The target was a STAS domain-containing protein.

Target sequence: MTFFPTPHDLPECTLLGFPSEIDLSNADVVLVGALDVVDARRDRLRLLVLDLTRTHFMDSQGVRVIAGLRVRLPRPAQLRVAARPEGMASRVLELTGMRRDVPVYDNLAEAIES

Starting antibody Fv, numbered sequentially along each chain: VH: QVQLQESGPGLVKPSETLSLTCTVSGFLDDFDDYHWVRQAPGKGLEWLGVIIAFEFTFYNTPFTSRLTISVDTSKNQFSLKLSSVTAADTAVYYCARDSLRDGIHWGQGTLVTVSS VL: EIVLTQSPDFQSVTPKEKVTITCRASQSIHKSLHWYQQKPDQSPKLLIKHGSTLVSGIPSRFSGSGSGTDFTLTINSLEAEDAATYYCQQSFNLKGTFGQGTKLEIK

All structures and changes in binding described here were computed, not measured.

## Heavy-chain Ala53 to Glu

Heavy-chain Ala53, in CDR-H2, lay against the target's helical Ala67 and Val71. Its substitution with Glu was strongly disfavored by the calculation, and the starting design remained the baseline. The mutant could not be placed reliably, but a long, charged side chain probably fitted poorly against this nonpolar patch.

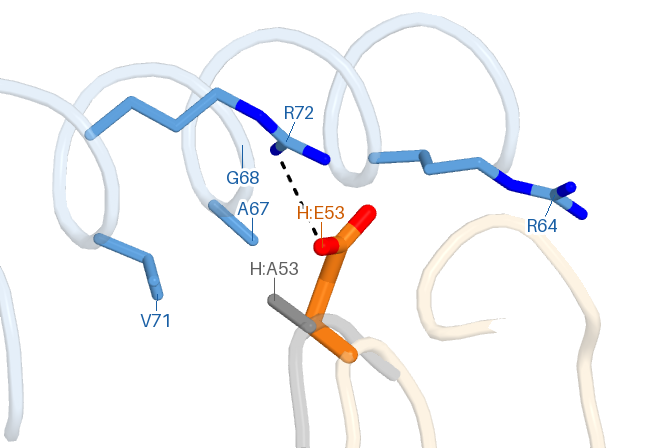
Heavy-chain Ala53 (gray) to Glu (orange), with target residues including Ala67 and Val71 in blue. In every panel, a dashed line is a polar contact in that particular model; the text goes by what most predictions agree on, which may be fewer bonds.

## Heavy-chain Asp33 to Tyr

In CDR-H1, heavy-chain Asp33 leaned on the target's Arg64 and formed a salt bridge with it. The Tyr mutant was far inferior to the baseline by the score. Its pose was uncertain, though losing the charge pair was a likely cause.

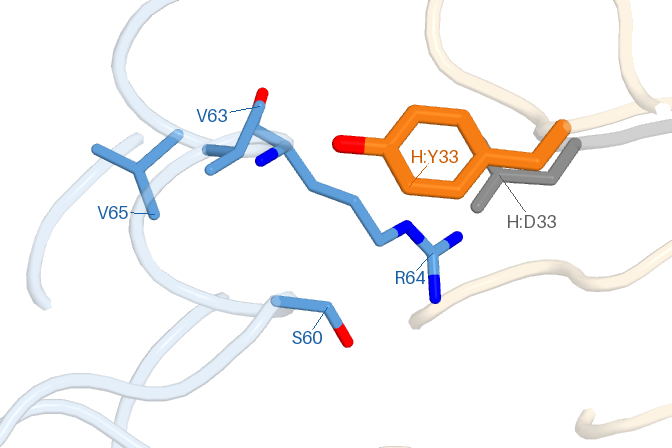
Heavy-chain Asp33 to Tyr, overlaid on the baseline pose, with target Ser60, Val63 and Arg64.

## Heavy-chain Phe56 to Arg

Arg replaced heavy-chain Phe56, a CDR-H2 residue touching the target's Ala67, Arg70, Val71, Met98 and Asp101. The calculation heavily disfavored this mutant and gave no dependable structure. The substitution presumably sacrificed broad aromatic packing while bringing a positive charge near Arg70.

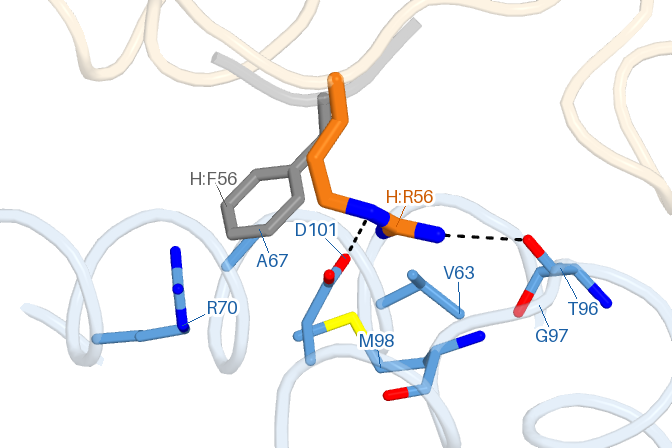
Heavy-chain Phe56 to Arg, with target Ala67, Arg70, Met98 and Asp101.

## Heavy-chain Asp32 to Asn

Heavy-chain Asp32, in CDR-H1, only grazed the target's Arg64. With Asn there, the design was inferior by the score and had no trustworthy pose. So faint a contact did not explain the result, although the negative charge may have mattered at a distance.

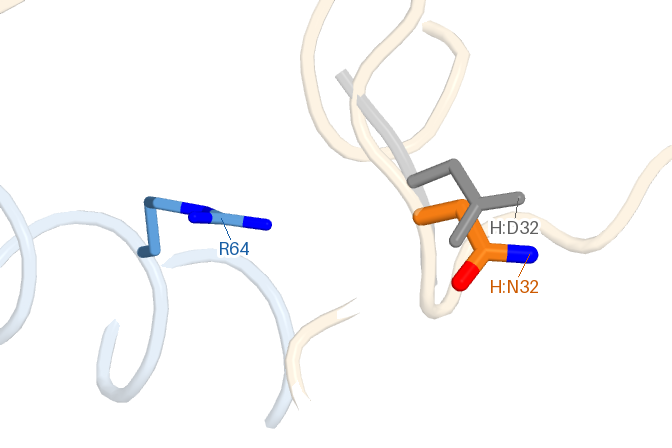
Heavy-chain Asp32 to Asn, with target Arg64.

## Light-chain Leu94 to Pro

Light-chain Leu94, in CDR-L3, rested on the target's Ser60, Val63 and Thr96. The Pro mutant was far superior by the score and became the baseline.

Pro94 kept the contacts with Ser60 and Thr96 but not Val63. Light-chain Ser91 gained a hydrogen bond between its backbone and that of target Ser60, while light-chain Phe92 lost its packing against target Asp59. Proline restricts the backbone, so it may have held the loop in a shape suited to this pairing.

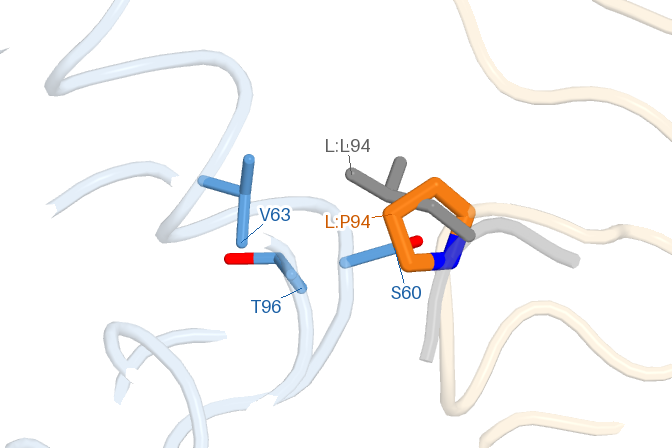
Light-chain Leu94 to Pro, with target Ser60, Val63 and Thr96.

## Heavy-chain Phe56 to Pro

In the new baseline, heavy-chain Phe56 contacted the target's Ala67, Arg70, Met98 and Asp101. Substituting Pro was strongly disfavored by the calculation. No reliable pose emerged, but proline's small ring probably could not cover the same surface and may have distorted CDR-H2.

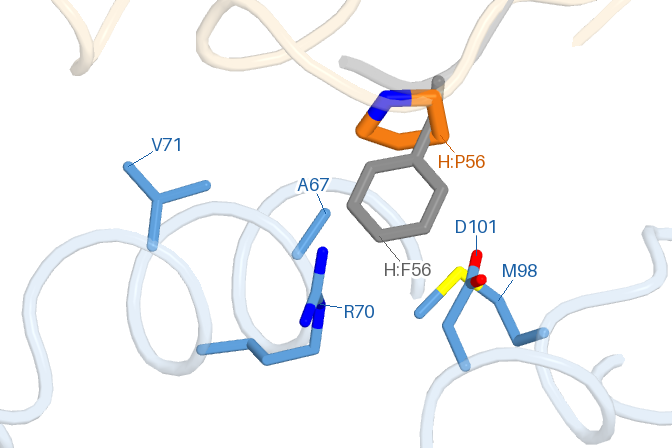
Heavy-chain Phe56 to Pro, with target Ala67, Arg70, Met98 and Asp101.

## Light-chain Lys49 to Ala

Light-chain Lys49, a framework residue lying against Leu24 in a target loop, was shortened to Ala. By the score, the mutant was inferior to the baseline. Ala49 scarcely reached Leu24, although light-chain His50 gained a hydrogen bond to target Asp23. That bond apparently could not make up for lysine's length or charge.

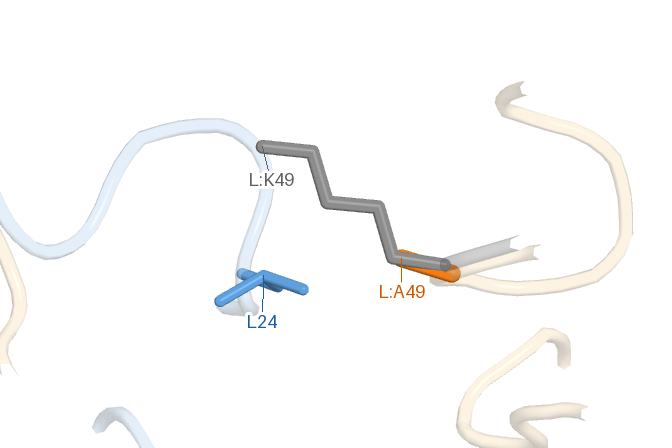
Light-chain Lys49 to Ala, with target Leu24.

## Heavy-chain Phe56 to Glu

This substitution put Glu in place of the heavy-chain Phe56 ring, which spanned target Ala67, Arg70, Met98 and Asp101. The calculation disfavored it.

Glu56 formed a salt bridge with Arg70 and still touched Met98, but it lost Ala67 and sat near the similarly charged Asp101. Contacts also shifted elsewhere, with heavy-chain Phe31 reaching target Gly68 and Leu69. A charge seemed a poor trade for an aromatic ring at a site flanked by both acid and base.

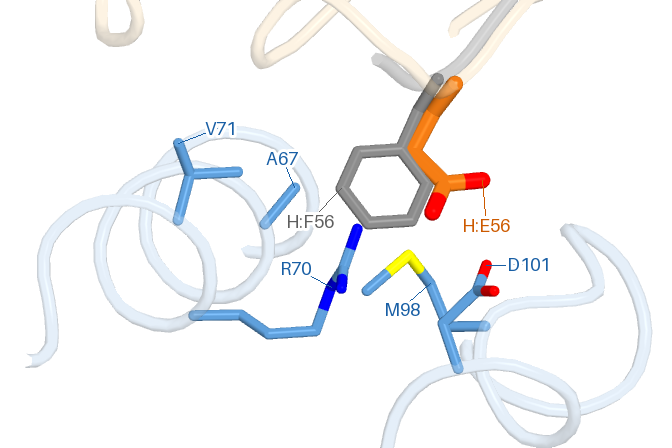
Heavy-chain Phe56 to Glu, with target Arg70, Met98 and Asp101.

## Heavy-chain Asp98 to Pro

Heavy-chain Asp98, in CDR-H3, held the target's Arg64 through a salt bridge and a backbone hydrogen bond. The Pro mutant proved far inferior by the score, and its placement was uncertain. Proline removed the charge and may also have bent the backbone away from Arg64.

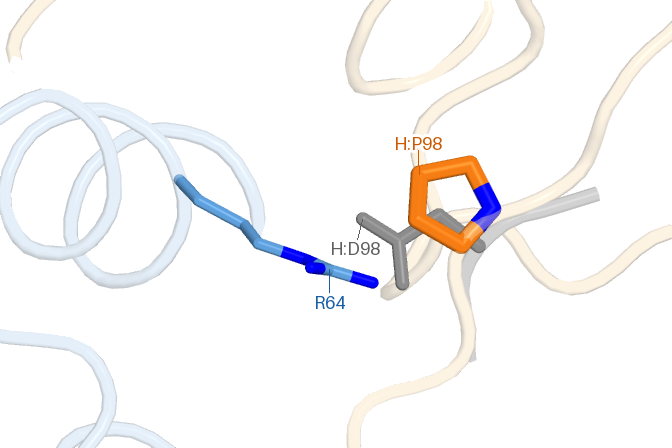
Heavy-chain Asp98 to Pro, overlaid on the baseline pose, with target Arg64.

## Light-chain Ser32 to Tyr

Light-chain Ser32, in CDR-L1, sat against the target's Asp59 and hydrogen-bonded to it. Tyr at this position was sharply disfavored by the calculation. Without a dependable model the cause remained open, but the ring was plausibly too large for the space serine occupied.

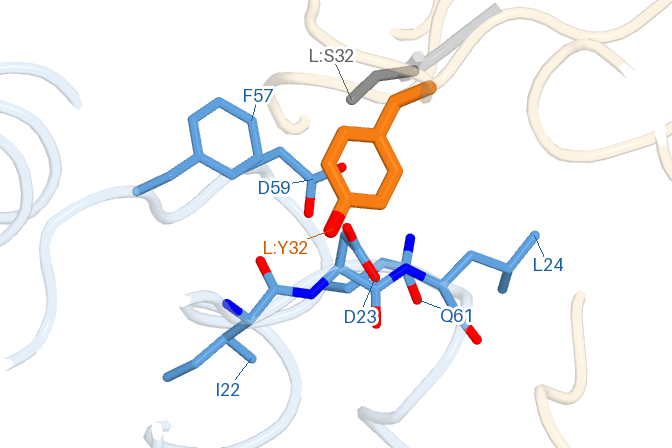
Light-chain Ser32 to Tyr, overlaid on the baseline pose, with target Asp23, Phe57, Asp59 and Gln61.

## Light-chain Lys49 to Ile

Ile replaced light-chain Lys49 at its contact with target Leu24. This mutant was inferior by the score. Ile49 still lay against Leu24, so the contacts did not account for the decline. Together with the Ala mutant, it suggested that lysine's charge or flexible reach mattered beyond simple packing.

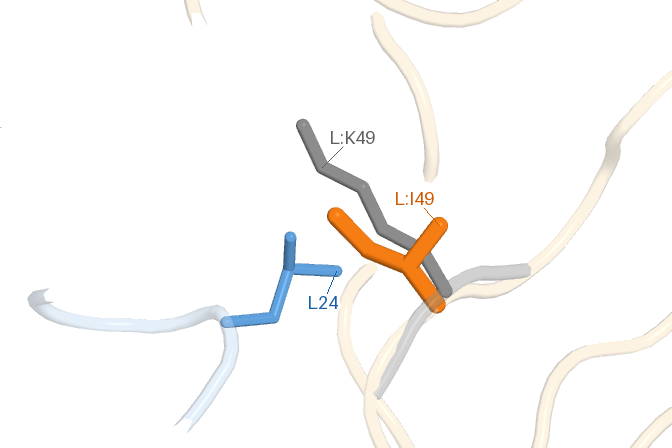
Light-chain Lys49 to Ile, with target Leu24.

## Heavy-chain Phe31 to Asp

Heavy-chain Phe31, in CDR-H1, nestled against the target's Leu31, Leu35 and Arg72, while its backbone hydrogen-bonded to target Arg64. The calculation disfavored the substitution to Asp. Asp31 kept the backbone bond and formed a salt bridge with Arg72, but lost both leucines. Covering that hydrophobic patch appeared to be worth more than the added charge pair.

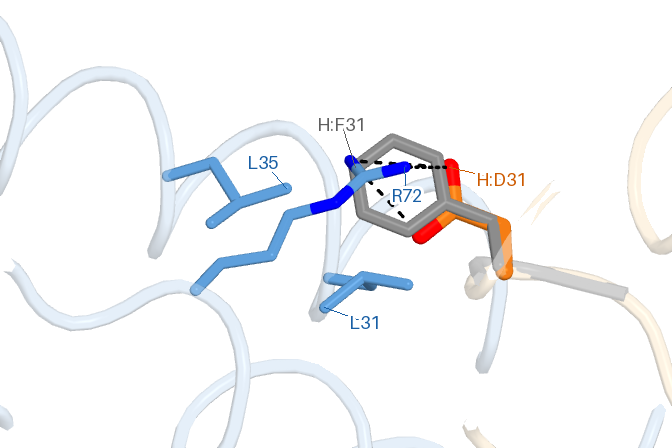
Heavy-chain Phe31 to Asp, with target Leu31, Leu35 and Arg72.

## Heavy-chain Asp98 to Gln

Heavy-chain Asp98, with its salt bridge and backbone hydrogen bond to target Arg64, was changed to neutral Gln. The result was inferior to the baseline by the score. The backbone bond survived and the salt bridge did not, suggesting that the charge itself contributed. An intact backbone may explain why Gln cost less than Pro.

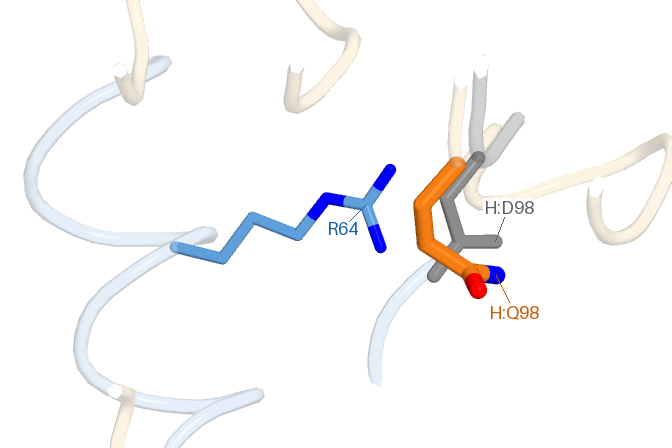
Heavy-chain Asp98 to Gln, with target Arg64.

## Heavy-chain Ser99 to Glu

Heavy-chain Ser99, in CDR-H3, made only glancing contact with the target's Arg64. The calculation favored the Glu mutant, which became the baseline, carrying light-chain Pro94 along.

Glu99 likewise hardly touched Arg64, while light-chain Pro94 picked up a contact with target Val63. The local contacts offered no clear explanation, though extra negative charge near Arg64 may have helped.

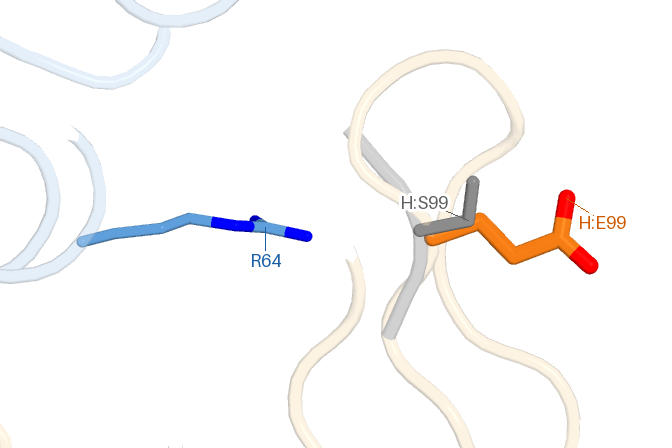
Heavy-chain Ser99 to Glu, with target Arg64.

## Heavy-chain Phe31 to Leu

Leu replaced heavy-chain Phe31, whose ring met target Leu31, Leu35 and Arg72. This mutant was superior by the score and was carried forward as the baseline.

The new leucine preserved those contacts and the backbone bond to target Arg64, and also reached target Gly68. Heavy-chain Asp30 gained packing against target Val71, as did light-chain Phe92 against target Met88. A smaller side chain that was still hydrophobic probably let the loop settle closer to the helices.

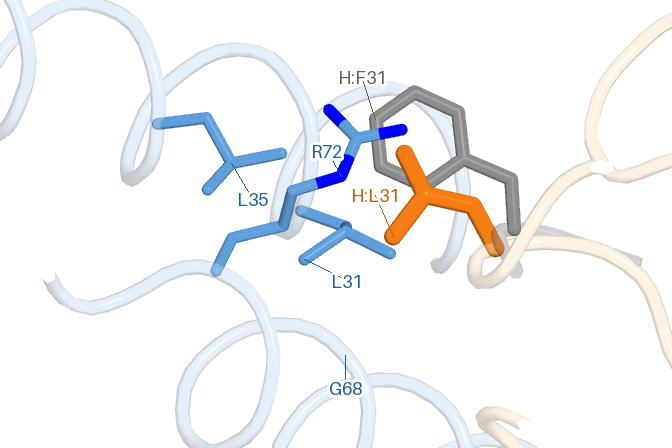
Heavy-chain Phe31 to Leu, with target Leu31, Leu35, Gly68 and Arg72.

## Heavy-chain Asp33 to Tyr on the updated baseline

Heavy-chain Asp33, still salt-bridged to target Arg64, was changed to Tyr in this background. The calculation strongly disfavored the mutant.

Tyr33 lay against Arg64 and hydrogen-bonded to the target backbone at Ser60 and Arg64. The salt bridge was gone, however, and heavy-chain Leu31 lost target Leu35. The new hydrogen bonds seemed unable to replace the charge pair, consistent with the earlier Tyr mutant.

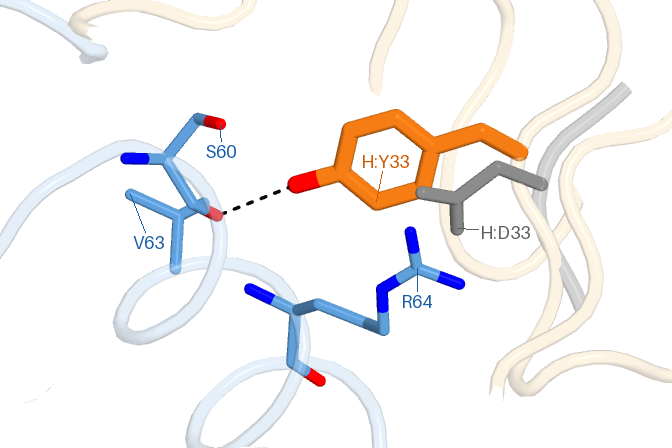
Heavy-chain Asp33 to Tyr, with target Ser60, Val63 and Arg64.

## Heavy-chain Leu100 to Gln

Heavy-chain Leu100, in CDR-H3, fitted against the target's Asp28, Leu31 and Arg64. With Gln in its place, the design was far inferior by the score.

Gln100 retained only Arg64. Heavy-chain Asp33 also lost its salt bridge to that arginine, and heavy-chain Leu31 slipped off target Leu35. The nonpolar Leu100 had probably both covered the target surface and braced neighboring interactions.

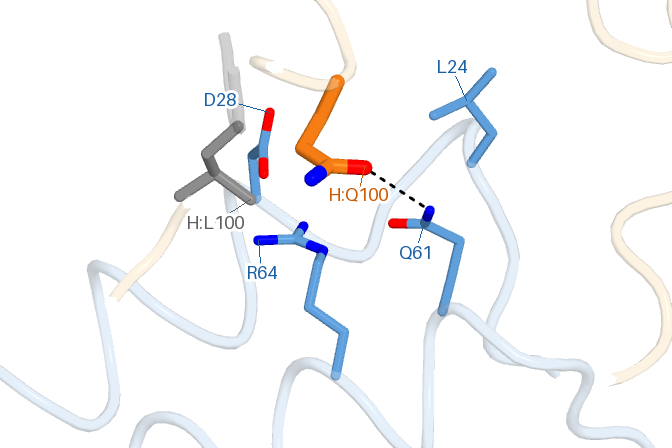
Heavy-chain Leu100 to Gln, with the baseline overlaid on the mutant's pose and target Leu24, Asp28, Gln61 and Arg64 shown.

## What the predictions favored

The best design combined light-chain Leu94 to Pro, heavy-chain Ser99 to Glu and heavy-chain Phe31 to Leu. It was far superior to the start by the score, and its interface was predicted with confidence.

Final sequence: VH: QVQLQESGPGLVKPSETLSLTCTVSGFLDDLDDYHWVRQAPGKGLEWLGVIIAFEFTFYNTPFTSRLTISVDTSKNQFSLKLSSVTAADTAVYYCARDELRDGIHWGQGTLVTVSS VL: EIVLTQSPDFQSVTPKEKVTITCRASQSIHKSLHWYQQKPDQSPKLLIKHGSTLVSGIPSRFSGSGSGTDFTLTINSLEAEDAATYYCQQSFNPKGTFGQGTKLEIK

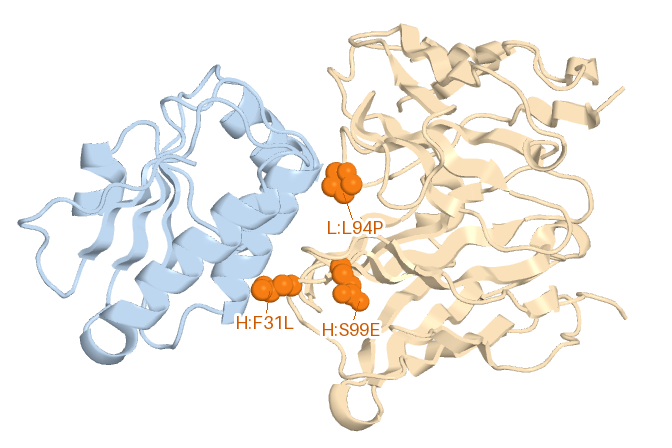
The final complex, with the target pale blue, the binder pale orange and the substituted side chains as orange spheres.

The predictions favored acidic residues around the target's Arg64: heavy-chain Asp33 and Asp98 as salt-bridge partners and, less directly, heavy-chain Asp32 and Glu99. Along the target helices they preferred nonpolar heavy-chain residues of suitable size, with Leu at 31 and 100, a small Ala at 53 and an aromatic Phe at 56. On the light chain, they favored Pro94 beside the backbone pairing with target Ser60, a compact, hydrogen-bonding Ser32 at target Asp59, and Lys49 against target Leu24.

For predicted binding, the substitutions to avoid were those that removed acids near Arg64, added bulk at light-chain 32, placed proline at heavy-chain 56 or 98, or traded hydrophobic packing for a polar side chain, even one that made a new salt bridge.